What makes a better minibinder for a Bacillota PTS EIIB domain

The starting design is a helical minibinder that lays its second and third helices, and the loop between them, against a PTS EIIB type-3 domain-containing protein from Bacillota.

Target: MKYYKGVCVMRVLVACSAGMSTSLFVQKIKNAAETEGINLQIEAVSISEARSLLSENDYDLFLLGPQVAFMKNQMEKELGDSLSVRVINSQDYGLMRVESVLKQIKDTVNR

Starting design: PDFDDAARRFERLIDDTARRGEPELAFRWRLILRDFRDAYRDIELGRFGDFLDRSLREFTRDLSRFVRLMEDDYDRRRRRR

The two are predicted to dock like this:
């Protein structure tokens, strides 16, 4: 967990095939976090870009969109125990249940 | 189950969803399907590694399951109307 201006910030990276559906979902999560007063840095990128960002930056959680869920075991192997890897629940993703995903983020980071 | 069959099932569900008055959800699902198609192409091109047949099977299962979950939700919403 990182601090900015004395406030703890959760940093989350989301990977997908690089499509727009993930960017829309992440924007909705940002809006929900703001409404709840949660300091969240979250962004969506392709798997390829994610590998570069993960090698250069510290994150609290790495989330996989449903389209790249099959990559979970490979990403865990690449990252080892240094970072939690989770797959976004398919129903939450498809139905924009962003509150559930935000809860998952909070629960995972505060463990 | 193959990718084309699962994608066609999702296309039908998307079209039905739009016709029944939920065009925003249908639009979101079109974007999701497009992203699945992009992922399929990336698997075919070897952009996710050397385990093509396993990756295709796991990917197709994931798409098929996603589509069934959306179909189930669609059916539940229709029955509650």
């Amino acid at each position: 967990m990182k601090y900015y201006k004395g406030v703890c910030v959760m940093r989350v990276l989301v990977a997908c095939s690089a499509g727009m559906s993930t960017s829309l979902f992440v924007q909705k999560i940002k809006n929900a976090a703001e409404t709840e007063g949660i300091n969240l840095q979250i962004e969506a990128v392709s798997i390829s870009e994610a590998r570069s960002l993960l090698s250069e930056n510290d994150y609290d959680l790495f989330l996989l969109g449903p389209q790249v869920a099959f990559m979970k075991n490979q990403m865990e192997k690449e990252l080892g125990d240094s970072l939690s890897v989770r797959v976004i629940n398919s129903q939450d993703y498809g139905l924009m249940r962003v509150e559930s995903v935000l809860k998952q983020i909070k629960d995972t980071v505060n463990r | 189950p193959d990718f084309d069959d699962a994608a066609r099932r999702f296309e039908r569900l998307i079209d039905d969803t739009a016709r029944r008055g939920e065009p925003e959800l249908a639009f979101r699902w079109r974007l999701i399907l497009r992203d699945f198609r992009d992922a399929y192409r990336d698997i075919e091109l070897g952009r996710f590694g050397d385990f093509l047949d396993r990756s295709l099977r796991e990917f197709t299962r994931d798409l098929s399951r996603f589509v069934r979950l959306m179909e189930d939700d669609y059916d539940r919403r229709r029955r509650r109307r």

The binder's second helix runs past target S17 to S21, P66, Q67 and Y93. Its third helix reaches from target F70 to the stretch from S90 to L95. All structures and outcomes here are computed, so real binding may differ. Each variant is built on and compared with the incumbent, the best design so far.

Variant 1. Q: Binder R76, in the third helix, grazes target Q91. Does binding survive R76S intact? A: Yes, it is predicted to stay about the same. Serine makes no lasting contact, and binder R28 loses its hydrogen bond to the target Y93 backbone. Neither contact appears essential.

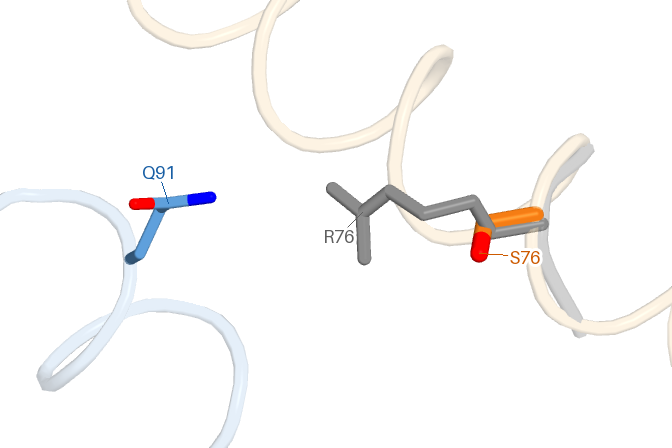
R76S beside target Q91, with the old side chain in gray, the new one in orange and target residues in blue. Here and below, any dashes link polar atoms that lie close in one sampled model; a bond that most other predictions lack is treated as absent in the text.

Variant 2. Q: Binder E58, in the third helix, brushes target F70. True or false: E58L makes a weaker binder. A: True, predicted binding weakens. Leucine rests against F70, but hydrogen bonds from binder R28 to target Y93 and from the binder D35 backbone to target S17 disappear. The local gain may come at the cost of the second helix's fit.

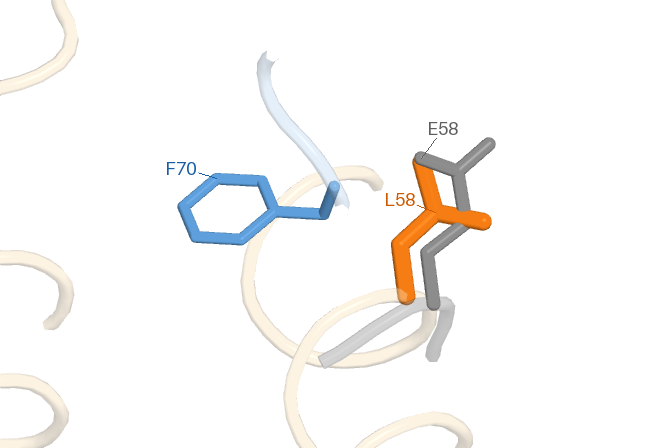
E58L with target F70.

Variant 3. Q: Binder D62, in the third helix, hydrogen-bonds to the backbone of target F70. Should D62S bind worse than the incumbent? A: Yes, it is expected to. Serine only skims target P66, probably being too short to keep the bond. Binder F59 gains contact with target Q67, while binder L31 leaves target M20.

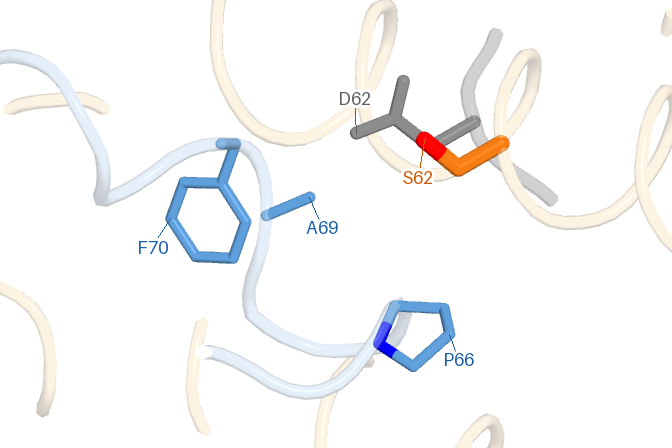
D62S among target P66, A69 and F70.

Variant 4. Q: Binder L25, in the second helix, lightly touches target G94 and L95. Is L25K a poorer binder? A: No, it is modelled as equivalent. Lysine finds no stable partner, which suggests that leucine adds little at this edge.

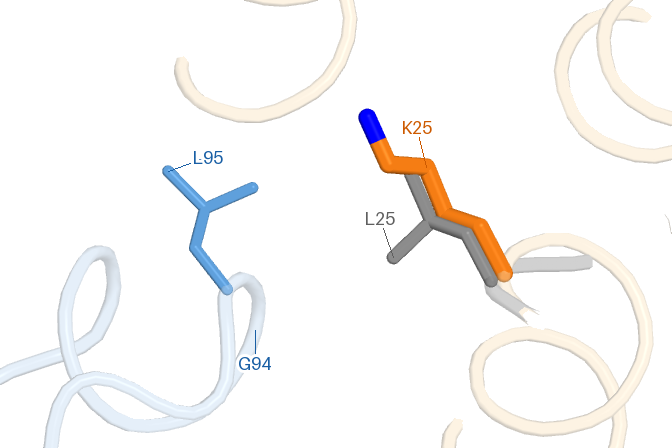
L25K near target G94 and L95.

Variant 5. Q: Binder F48, in the loop, nestles against target I47, V68, F70 and M71. Would F48W compromise the hold? A: Probably, although this prediction is uncertain. Tryptophan keeps I47 and M71 but loses V68 and F70, while binder F59 picks up target Q67. The larger ring may fit this hydrophobic patch less well.

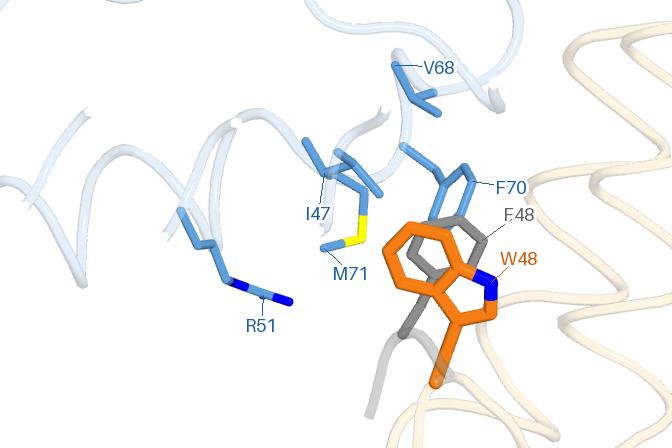
F48W with target I47, R51, V68, F70 and M71.

Variant 6. Q: Binder R76 has only its glancing contact with target Q91. Does binding survive R76E intact? A: No, predicted binding weakens sharply, and the binder has no reliable placement on the target. Since serine is tolerated, the trouble seems to be the added glutamate rather than the missing arginine. The contacts do not show why.

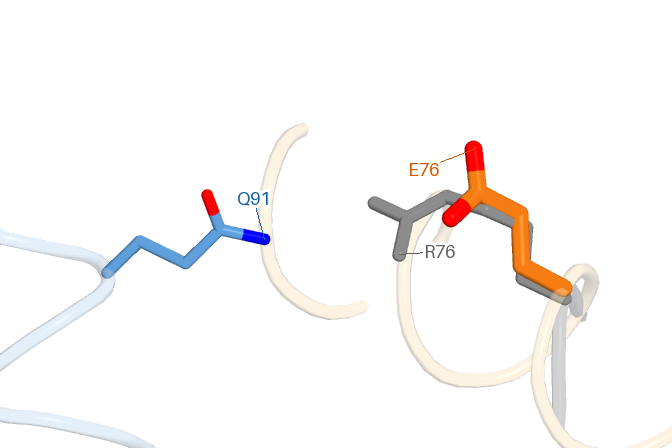
R76E and target Q91.

Variant 7. Q: Binder R28, in the second helix, hydrogen-bonds to the backbones of target S21 and Y93 and lies against M96. True or false: R28Y makes a weaker binder. A: False, it is predicted to bind more strongly and becomes the incumbent. Tyrosine keeps the bond to Y93 and packs against S21, G94 and M96, while binder D73 gains a salt bridge to target R97. The ring plausibly fills this site better than a flexible arginine while still offering a hydrogen bond donor.

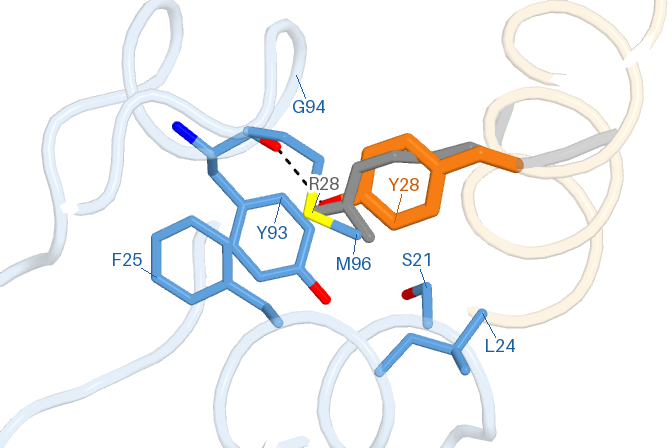
R28Y among target S21, L24, F25, Y93, G94 and M96.

Variant 8. Q: Binder A39, in the second helix, just reaches target S17 and Q67. Should A39S bind worse than the incumbent, which now carries R28Y? A: No, it should bind about equally. Serine touches Q67 and hydrogen-bonds to its backbone, but the bond may only repay the cost of stripping water from the hydroxyl.

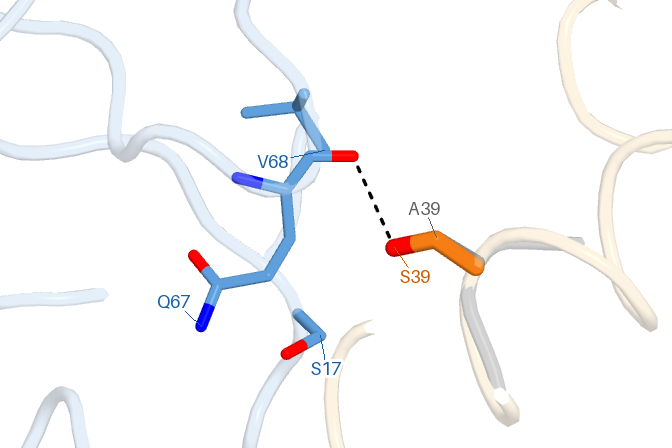
A39S with target S17, Q67 and V68.

Variant 9. Q: At that same position beside target S17 and Q67, is A39P a poorer binder? A: Yes, it is computed to be poorer. Proline presses against S17, and binder F48 loses target I47 and V68. Unlike alanine or serine, proline lacks a backbone NH and may distort the helix, shifting the loop that follows.

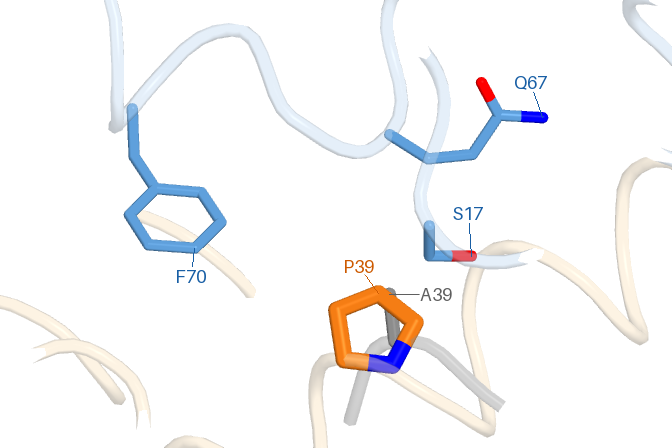
A39P with target S17, Q67 and F70.

Variant 10. Q: Binder F59, in the third helix, leans on target F70. Would F59L compromise the hold? A: Unlikely; the hold is predicted to tighten, and F59L joins R28Y in the incumbent. Leucine still meets F70, and binder E58 now packs there too. The smaller side chain may let the helix settle more snugly around the target's ring.

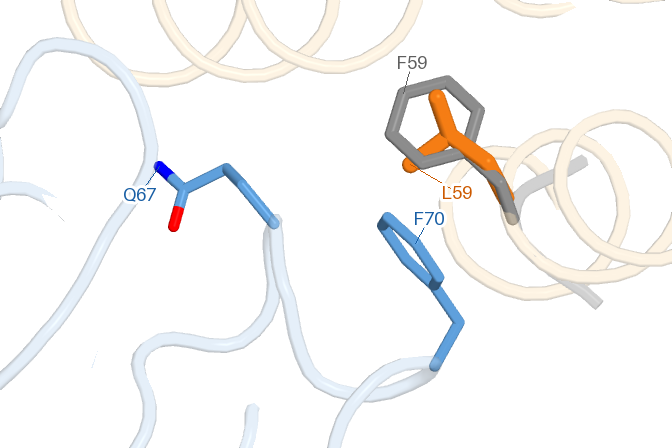
F59L beside target Q67 and F70.

Variant 11. Q: Binder R20, in the first helix, has no persistent contact with the target. Does binding survive R20F intact? A: No, it is predicted to be much weaker, with no dependable binding arrangement. Interface contacts cannot explain this. Replacing a charged residue with a hydrophobic ring might disturb the binder's own fold.

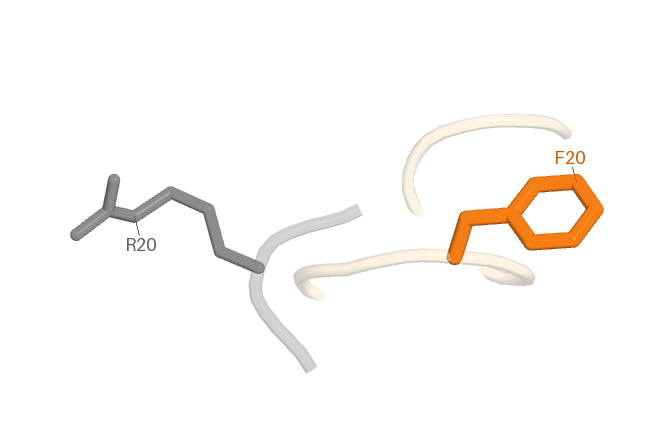
R20F overlaid on the incumbent's pose, with no target residue near enough to draw.

Variant 12. Q: Binder F66, in the third helix, sits against target P66, S90, Y93 and G94. True or false: F66N makes a weaker binder. A: True, predicted binding falls steeply. Asparagine hydrogen-bonds to S90 but gives up the ring's packing. New contacts from binder A39 and L59 to target Q67 apparently cannot replace that hydrophobic core.

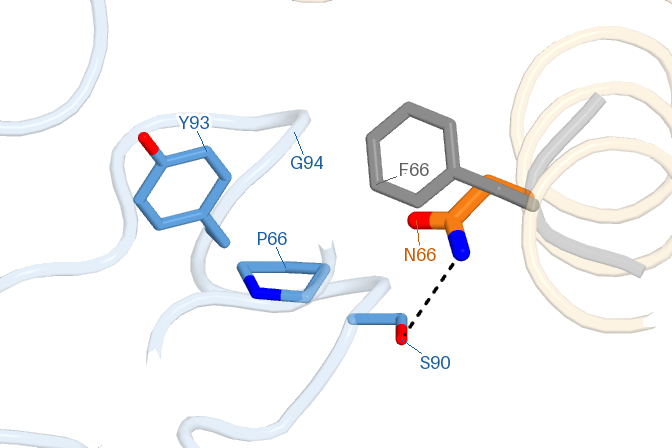
F66N among target P66, S90, Y93 and G94.

Variant 13. Q: Binder F51, in the loop, makes no regular contact with the target. Should F51D bind worse than the incumbent? A: No, the prediction is about the same. Aspartate also stays clear of the target, which probably explains why so large a chemical change is tolerated.

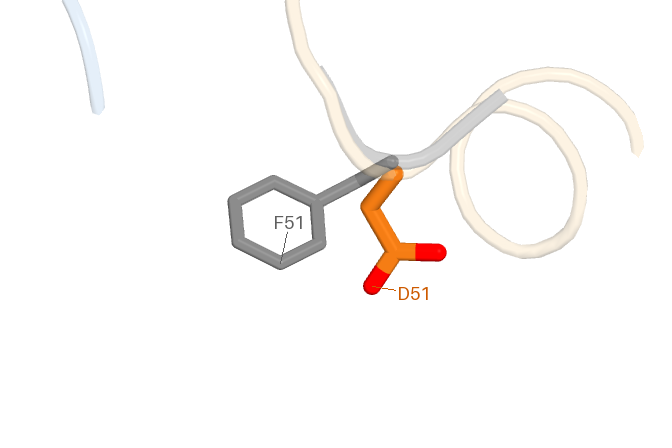
F51D, with no target residue close enough to show.

Variant 14. Q: Binder D38, in the second helix, rests on target A18. Is D38A a poorer binder? A: No, its expected binding is equivalent. Alanine only brushes target S17 and A18, so the carboxylate seems dispensable.

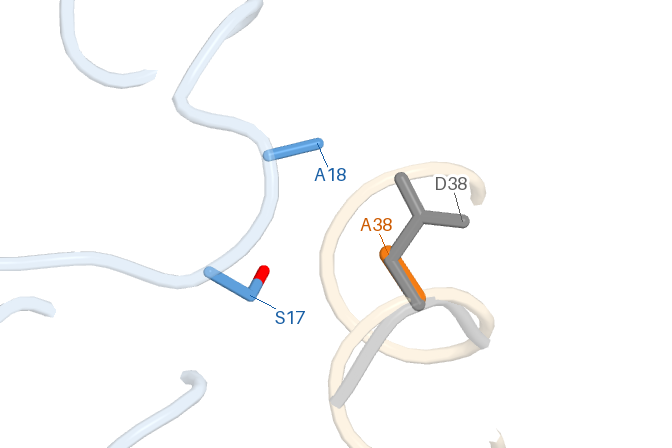
D38A near target S17 and A18.

Variant 15. Q: Binder S55, in the third helix, contacts target F70. Would S55L compromise the hold? A: Unlikely; the predicted hold hardly changes. Leucine also lies against F70, while binder R76 comes close to the like-charged target R97. Repulsion might offset better packing, or the extra bulk may simply add little.

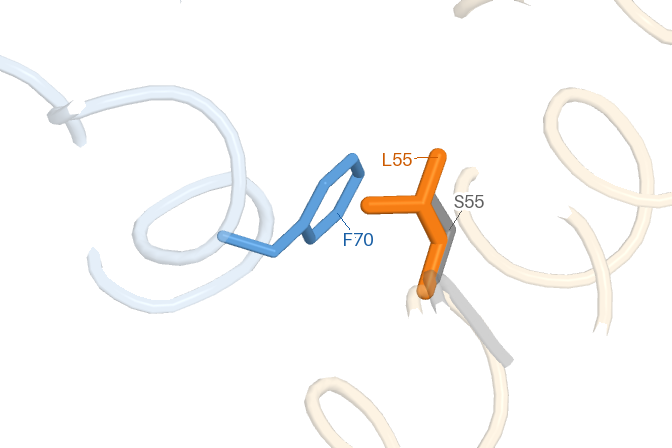
S55L with target F70.

Variant 16. Q: Binder F66 packs against target P66, S90, Y93 and G94. Does binding survive F66Y intact? A: No, it weakens greatly in the prediction. Tyrosine keeps S90 and G94 and hydrogen-bonds to the G94 backbone, but loses P66 and Y93. The hydroxyl probably pushes the ring out of place. As with asparagine, a new hydrogen bond does not appear to repay lost packing.

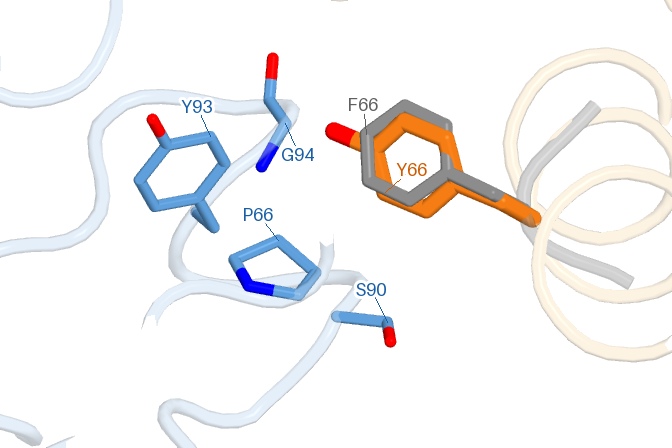
F66Y among target P66, S90, Y93 and G94.

The best design overall carries R28Y and F59L. It is predicted to bind far better than the starting design, with a confidently modelled interface.

Final design: PDFDDAARRFERLIDDTARRGEPELAFYWRLILRDFRDAYRDIELGRFGDFLDRSLRELTRDLSRFVRLMEDDYDRRRRRR

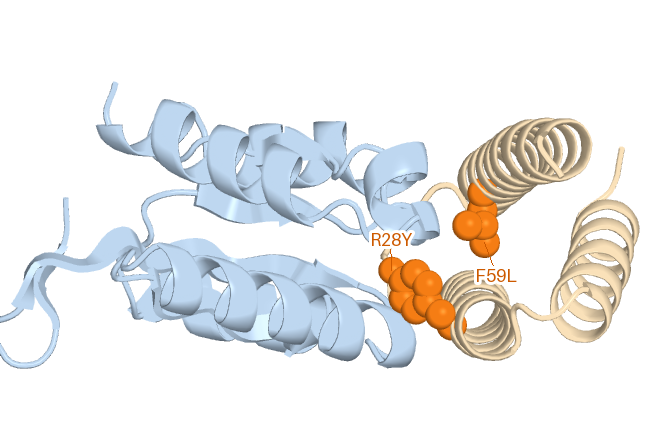
The final complex, with the target in pale blue, the binder in pale orange and the changed side chains as orange spheres.

The predictions favor close packing at three target sites. Against target P66, S90, Y93 and G94, binder position 66 does best as phenylalanine. Between target S21 and M96, binder position 28 prefers tyrosine, which combines a ring with a hydrogen bond to the Y93 backbone. Around target F70, the favored binder residues are leucine at 59 and, less certainly, phenylalanine at 48.

Binder D35 also forms hydrogen bonds at target S17, M20 and S21, supported by packing from binder L31, I32 and F36, though none of these is tested by mutation. Binder E58 and D62 are worth keeping, even though D62 is not among the final design's main contacts. Binder positions 25, 38, 51 and 55 tolerate the mutations tried, and 39 and 76 accept serine.

The predictions argue against polar groups at binder position 66, proline at 39, glutamate at 76 and phenylalanine at 20. They favor preserving the fit of the whole interface over adding a single hydrogen bond or hydrophobic contact.